# Side-chain swaps in a minibinder against a mycobacterial MaoC/PaaZ protein

The target was the MaoC/PaaZ C-terminal domain-containing protein from Mycobacterium sp.

Target sequence: MSAYRYVTPILDALAFARMSIATDDPNPIHVDHQAAVRAGLPSVIGSGLFVMGLLDKAARSAAGDDAGYTFDIQMRGPVLPGRALEISVVDEQDRVAVQINDSAGGVVAKGRLHY

Starting binder: MLSYNEDFRIEMKPIKITAEQFKELASSGDKEAIKKFLKPLGSSARITSNGGKEVDPKMQIKILLVFFIFRYFFDDDESDVLFSLLAKFLNPLK

Predicted structure:
Amino acid sequence: MSAYRYVTPILDALAFARMSIATDDPNPIHVDHQAAVRAGLPSVIGSGLFVMGLLDKAARSAAGDDAGYTFDIQMRGPVLPGRALEISVVDEQDRVAVQINDSAGGVVAKGRLHY
Amino acid sequence: MLSYNEDFRIEMKPIKITAEQFKELASSGDKEAIKKFLKPLGSSARITSNGGKEVDPKMQIKILLVFFIFRYFFDDDESDVLFSLLAKFLNPLK
């Protein structure tokens, strides 16, 4: 069993808007502050696609680029601007567990990869 | 579609492309080669949400592209390069 952790740079609202544009994501909560507030959020938030990419990169870096796999993902909290994400990875023999928290301690997502 | 409080399962088959092949494809201006790569990509995985509902096919391809691009390119600090590559690969789908 192995465990390790790493931290992203501070993320900002411009990065969120750029990701939304690049992926043709029509949800205004990524780019429009008032739309995000109307949806009950404190600000624009990062794309779930960004979070899923981070989860997969972390899990696959631990497991390697081997054969097929199953990846279970739980999205749990928003990505807010002005925060870093902290990725924790636990590598077991036939599975990898990943958790992403923001720098304020909120749970953003969890992943479990089986190969 | 992709927001918090959603669960996903990705069942991925082996994809026969190397990191070098993917980087070479990504640096090309060849829209037809990119389209040929993307065409079978949707059948390489099954992505379901919230207890088994299949994710929309366009969203499935977006998820898989994000996986490949982050896996091979995100170690760089160049966010403009990352987002440009995402747009480049998604453009042939429009």
């Amino acid at each position: 069993m192995s465990a390790y952790r790493y931290v992203t740079p501070i993320l900002d609202a411009l990065a969120f808007a750029r990701m939304s544009i690049a992926t043709d994501d029509p949800n205004p909560i990524h780019v429009d502050h008032q739309a995000a507030v109307r949806a009950g959020l404190p600000s624009v938030i990062g794309s779930g696609l960004f979070v899923m990419g981070l989860l997969d990169k972390a899990a696959r870096s631990a497991a390697g680029d081997d054969a097929g796999y199953t990846f279970d993902i739980q999205m749990r909290g928003p990505v807010l601007p002005g925060r870093a994400l902290e990725i924790s990875v636990v590598d077991e023999q036939d599975r990898v567990a990943v958790q992403i928290n923001d720098s304020a301690g909120g749970v953003v997502a969890k992943g479990r990869l089986h190969y | 579609m992709l927001s918090y409080n959603e669960d996903f399962r990705i069942e991925m088959k082996p994809i026969k492309i190397t990191a070098e092949q993917f980087k070479e494809l990504a640096s090309s201006g060849d829209k037809e080669a990119i389209k040929k790569f993307l065409k079978p990509l949707g059948s390489s995985a099954r992505i379901t949400s919230n207890g088994g509902k299949e994710v929309d096919p366009k969203m499935q391809i977006k998820i898989l592209l994000v996986f490949f691009i982050f896996r091979y390119f995100f170690d760089d600090d160049e966010s403009d390069v990352l987002f440009s590559l995402l747009a480049k690969f998604l453009n042939p789908l429009k």

However plausible they look, the structures and binding effects here were all computed, not measured.

## The paired strand and helix 3

The first candidate carried F8V and R71H, and its predicted grip neither tightened nor loosened. On binder strand 1, valine kept the backbone hydrogen bond to target I73 but lost the ring's packing against target M52, I73 and M75. On helix 3, histidine traded a salt bridge with target D56 for a hydrogen bond to target D65 and removed a positive charge beside target R60. Gains and losses may have cancelled.

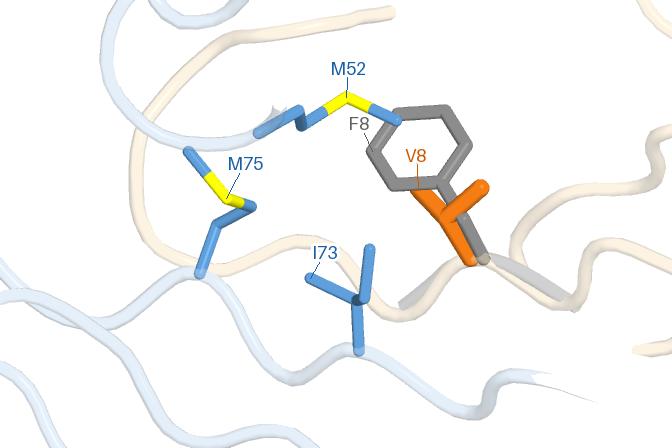
F8V beside target M52, I73 and M75, with the old side chain gray, the new one orange and target residues blue. The close-ups each come from a single predicted structure, whose polar contacts are dashed; only those that persist from model to model count as bonds in the text.

The model suggested that F67N with D77G left affinity where it was. Asparagine on helix 3 still met target D56 but no longer reached target M52 or G53, while the loop glycine only grazed target P9. The ring at 67 appeared dispensable.

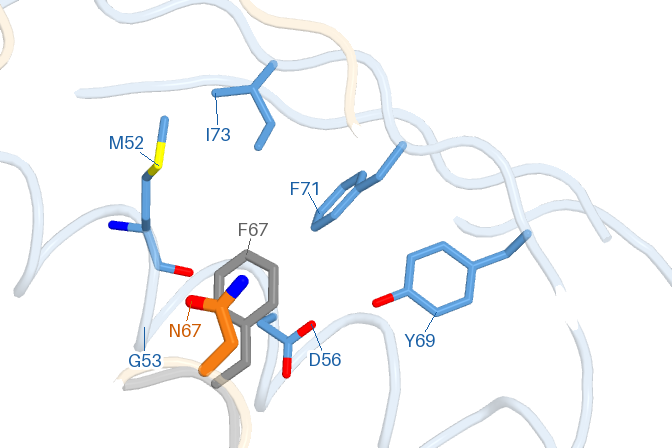
F67N beside target M52, G53 and D56.

Next came F8Y, I10L and Y72M, with no predicted change from the incumbent, still the starting design. Both strand residues kept their backbone bonds, with tyrosine against target M52 and M75 and leucine against target I73. Position 72 had little contact to lose.

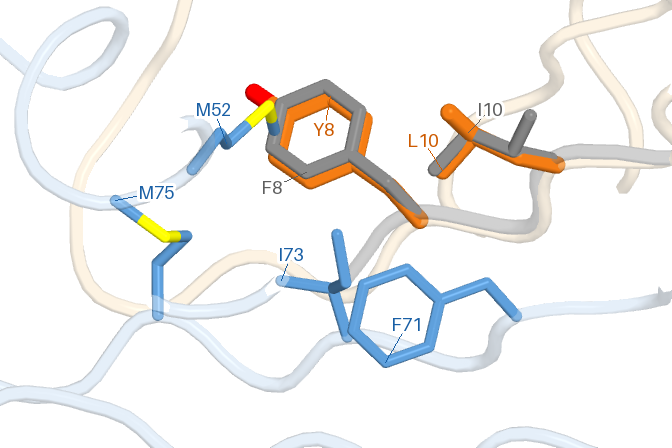
F8Y and I10L along target M52, F71, I73 and M75.

After M12K and D76L, predicted affinity was higher, and this candidate became the incumbent. Lysine preserved the strand's backbone bond and packing with target Y69. In the loop after helix 3, leucine settled against target T8 and P9, where aspartate had found no stable partner. That added packing seemed the likelier cause, though neither swap was tested alone.

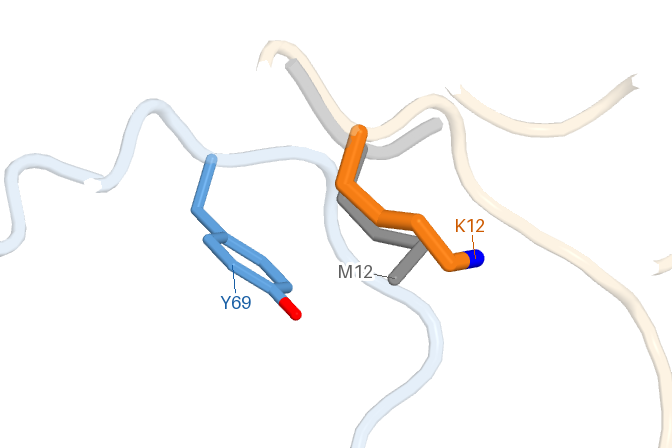
M12K beside target Y69.

With I10S and E11A, modelled engagement faded sharply, and no reliable bound arrangement emerged. Binder I10 had rested on target F71 and I73, whereas E11 had only brushed the target. Putting a small polar group on that hydrophobic patch was plausibly the costlier change.

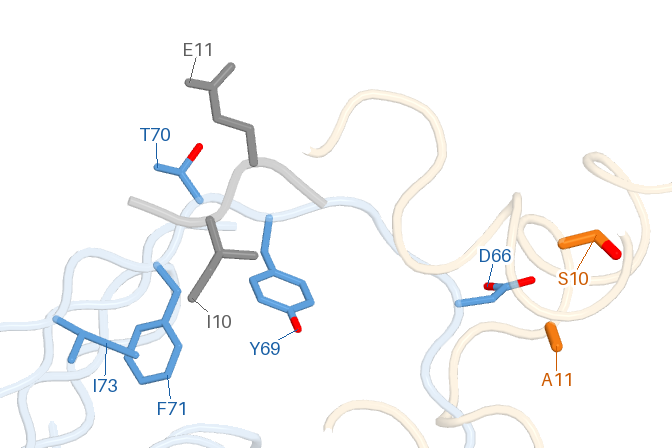
I10S and E11A laid onto the earlier pose, near target Y69, T70, F71 and I73.

The candidate with D7L and L86Q was predicted to be a much worse binder. The strand lost its salt bridge to target R76, and glutamine on helix 4 gave up leucine's packing against target M19, A22 and T23. The binder shifted, leaving its L7 against target Y6 and breaking its N5 backbone bond to target M75. Either swap could have been responsible.

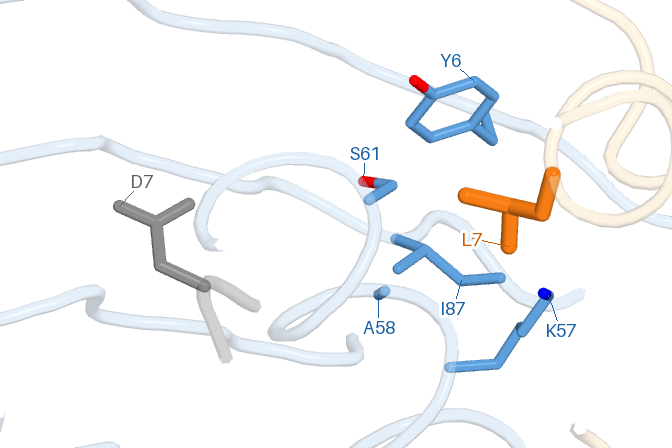
D7L near target Y6, K57 and A58, with the old binder laid onto the new pose.

## Around the target's F50 and M52

With F8I, K12M and S79L, the expected grip was about as tight as the incumbent's. Isoleucine packed only on target M52, methionine retained the contacts with target Y69, and leucine on helix 4 reached target F50. Reverting position 12 without evident cost hinted again that binder L76 mattered more, although the other swaps could have masked a loss.

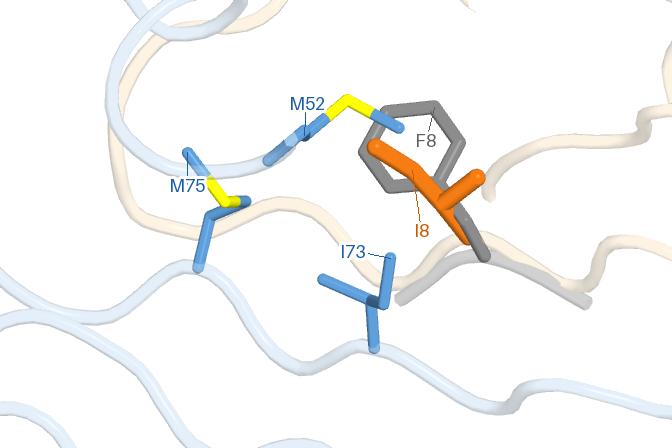
F8I beside target M52, I73 and M75.

According to the model, E11Y and F70Y left affinity about level. Binder Y11 lay against target T70. On helix 3, Y70 stayed over target F50, G53 and L54 and hydrogen-bonded to the backbone of that F50, but lost target M19. Burying a hydroxyl means stripping away water, which may have offset the new bond.

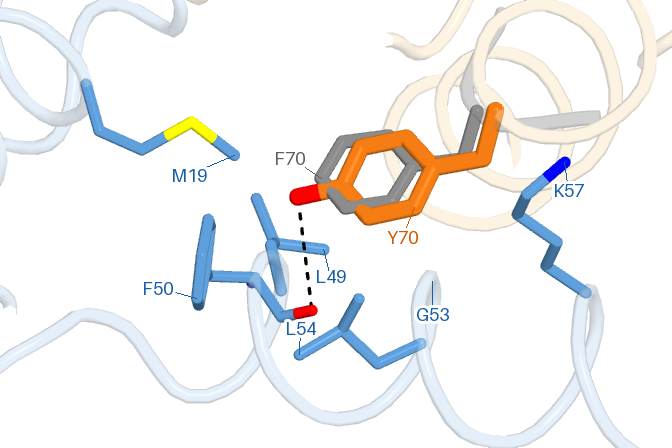
F70Y among target M19, F50, G53, L54 and K57.

R71Q with F74Y amounted to no computed change from the incumbent. Glutamine stayed against target R60 and D65 without arginine's charge, while the loop tyrosine kept target F50 and L54 but lost target K57. Binder K12 now sat near target R60, perhaps replacing one repulsion with another.

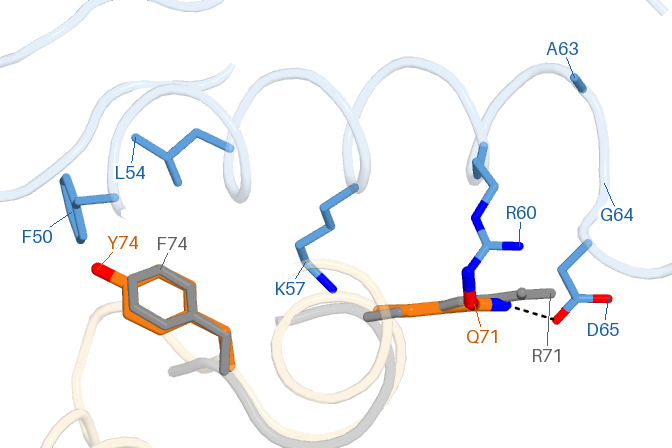
R71Q and F74Y near target F50, L54, K57, R60 and D65.

After F67Q and S79L, computed affinity rose, and both swaps were carried forward. Glutamine gave up the ring's contacts with target G53 and F71, but still packed on target M52 and D56 and hydrogen-bonded to the M52 backbone. Binder L79 and L82 both closed onto target F50, a natural partner for leucines. S79L had already appeared in a neutral candidate, so the gain may have come from the glutamine or from the combination.

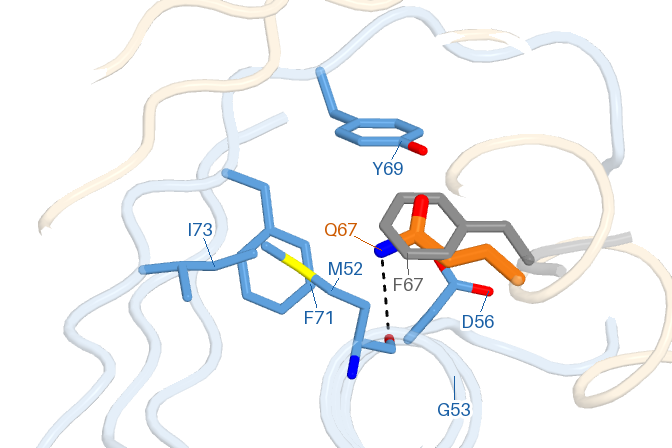
F67Q beside target M52, G53, D56 and F71.

## Charged contacts on the strand and helices

The F8E and R9F candidate's predicted engagement fell steeply, leaving no trustworthy pose. Glutamate put a charge where the ring had covered the hydrophobic target residues M52, I73 and M75, and phenylalanine could not replace arginine's salt bridge to target D72. Position 8 had accepted several uncharged residues, so charge burial was a reasonable suspect, as was the missing bridge.

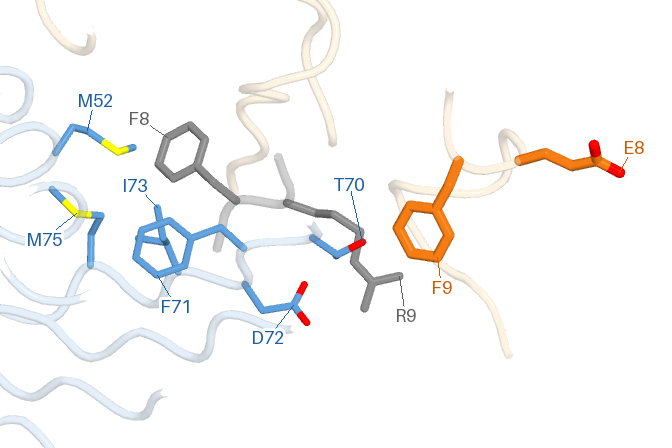
F8E and R9F laid onto the earlier pose, near target M52, D72, I73 and M75.

K62E with D80H was probably a neutral change, going by the prediction. Glutamate on helix 3 stayed against target L49 but lost the hydrogen bonds to the backbone of target T23 and D24. Histidine on helix 4 dropped the salt bridge to target R18. These polar links apparently contributed little on balance.

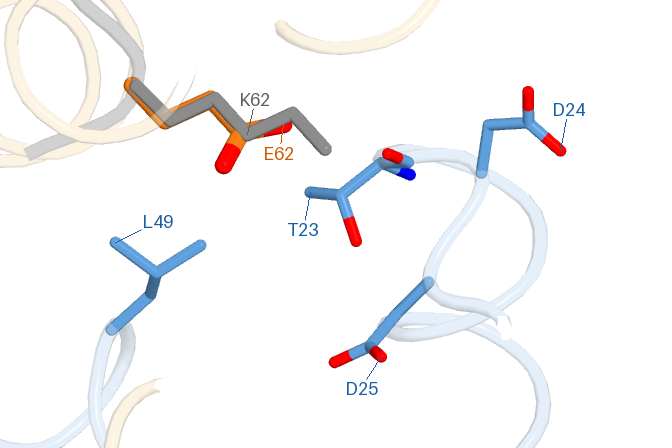
K62E near target T23, D24 and L49.

With I10L and R71H, the modelled grip held steady, and the incumbent stayed. Leucine restored packing on target I73. Histidine lost the salt bridge to target D65 but also the repulsion from target R60, and binder K12 paired with target D56. Once more, position 71 looked permissive.

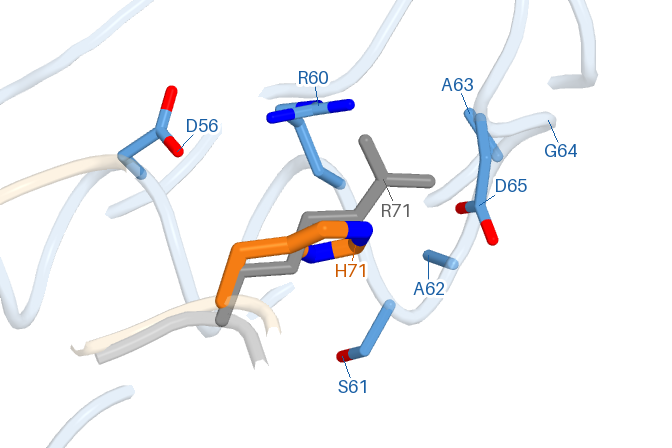
R71H near target D56, R60 and D65.

## The helical face and the N-terminus

The model suggested that Q67W, L76S and L86T left affinity far lower than before. Tryptophan kept the bond to the target M52 backbone and added packing on target Y69, F71 and I73, yet binder K62 and V66 came away from target L49. Serine touched target P9 in place of leucine's broad, light contact, and threonine lost target M19. The bulky ring may have displaced helix 3, or the missing leucines may have done the damage.

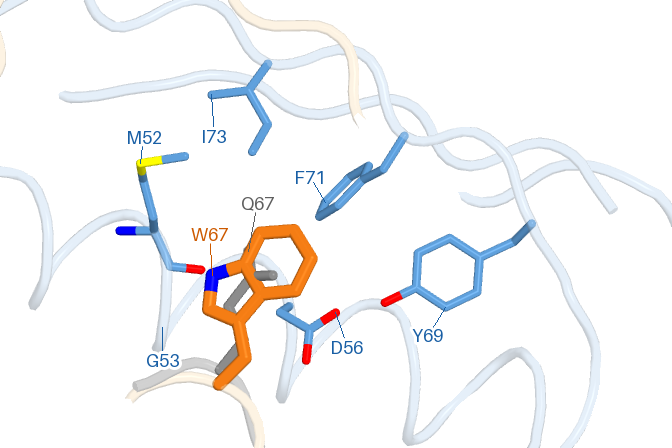
Q67W among target M52, D56, Y69, F71 and I73.

E11S, F83H and L86A together were a predicted regression from the incumbent. Position 11 remained peripheral. On helix 4, histidine kept only target R18, losing target A15, M19 and A22, while alanine reached only target A22. Thinner hydrophobic cover was the likely explanation. Every candidate that replaced binder L86 fared worse, though always with other swaps present.

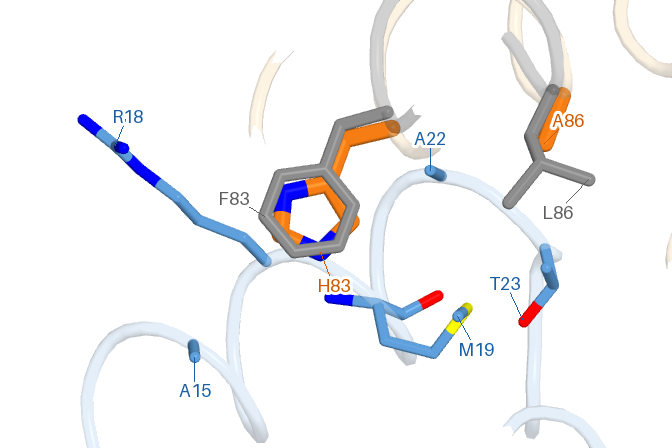
F83H and L86A facing target A15, R18, M19, A22 and T23.

After M1S, L65V and F68Y, expected affinity was higher, making this the new incumbent. The N-terminal serine nestled against target N27 and hydrogen-bonded to target H30, whereas methionine had only skimmed target A39. On helix 3, V65 made no lasting target contact and Y68 just brushed target R60 and D65. Serine offered the most direct explanation, but the helix swaps could have adjusted the binder's own packing.

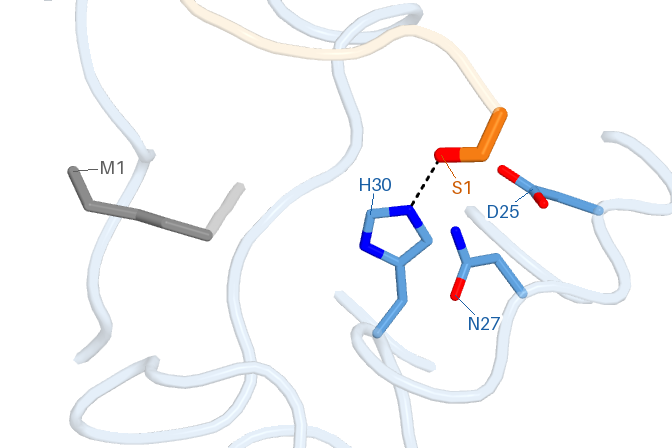
M1S near target D25, N27 and H30, with the old binder laid onto the new pose.

With Q67N and F70M, modelled engagement likely remained steady, and neither swap was kept. The shorter asparagine lost the bond to the target M52 backbone, which suggested that bond was not essential. Methionine lost target M19 but still covered target F50, G53 and L54, apparently standing in for the ring.

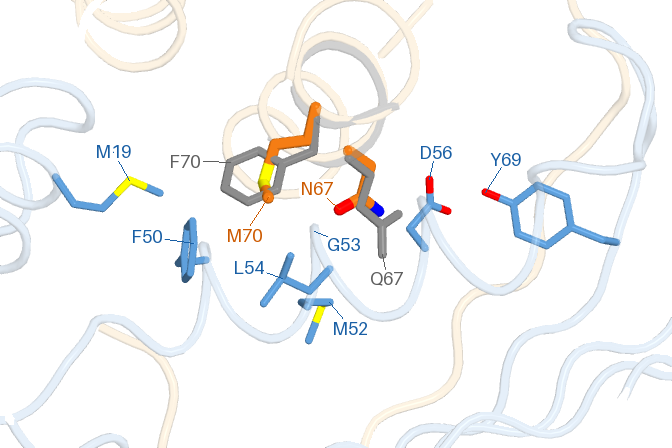
Q67N and F70M near target F50, M52, G53, L54 and D56.

## The whole interface

The best design combined M1S, M12K, L65V, F67Q, F68Y, D76L and S79L, and was predicted to bind far better than the start.

Final binder: SLSYNEDFRIEKKPIKITAEQFKELASSGDKEAIKKFLKPLGSSARITSNGGKEVDPKMQIKILVVQYIFRYFFDLDELDVLFSLLAKFLNPLK

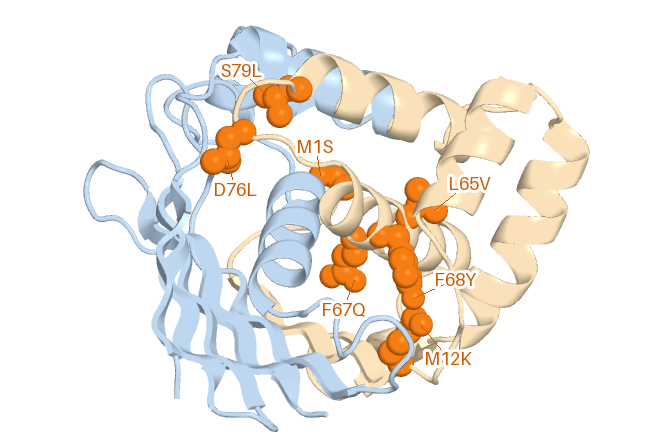
The final complex, with the target pale blue, the binder pale orange and side chains that differ from the start as orange spheres.

The predictions favored a binder strand paired with the target backbone from Y69 to M75, with hydrophobic or aromatic residues at 8 and 10, and with D7 and R9 opposite target R76 and D72. They also favored nonpolar cover from binder 70 and 74 over target F50 and L54, and from F83 and L86 around target M19 and A22. Leucines at 76 and 79, glutamine at 67 and serine at 1 each belonged to an improving combination, without being isolated. Binder positions 62, 71 and 80 tolerated the swaps tried.

The changes to avoid, all seen only in combination, were a charge at 8, a small polar residue at 10, loss of either strand salt bridge, tryptophan at 67, and smaller or more polar replacements for binder L76, F83 and especially L86.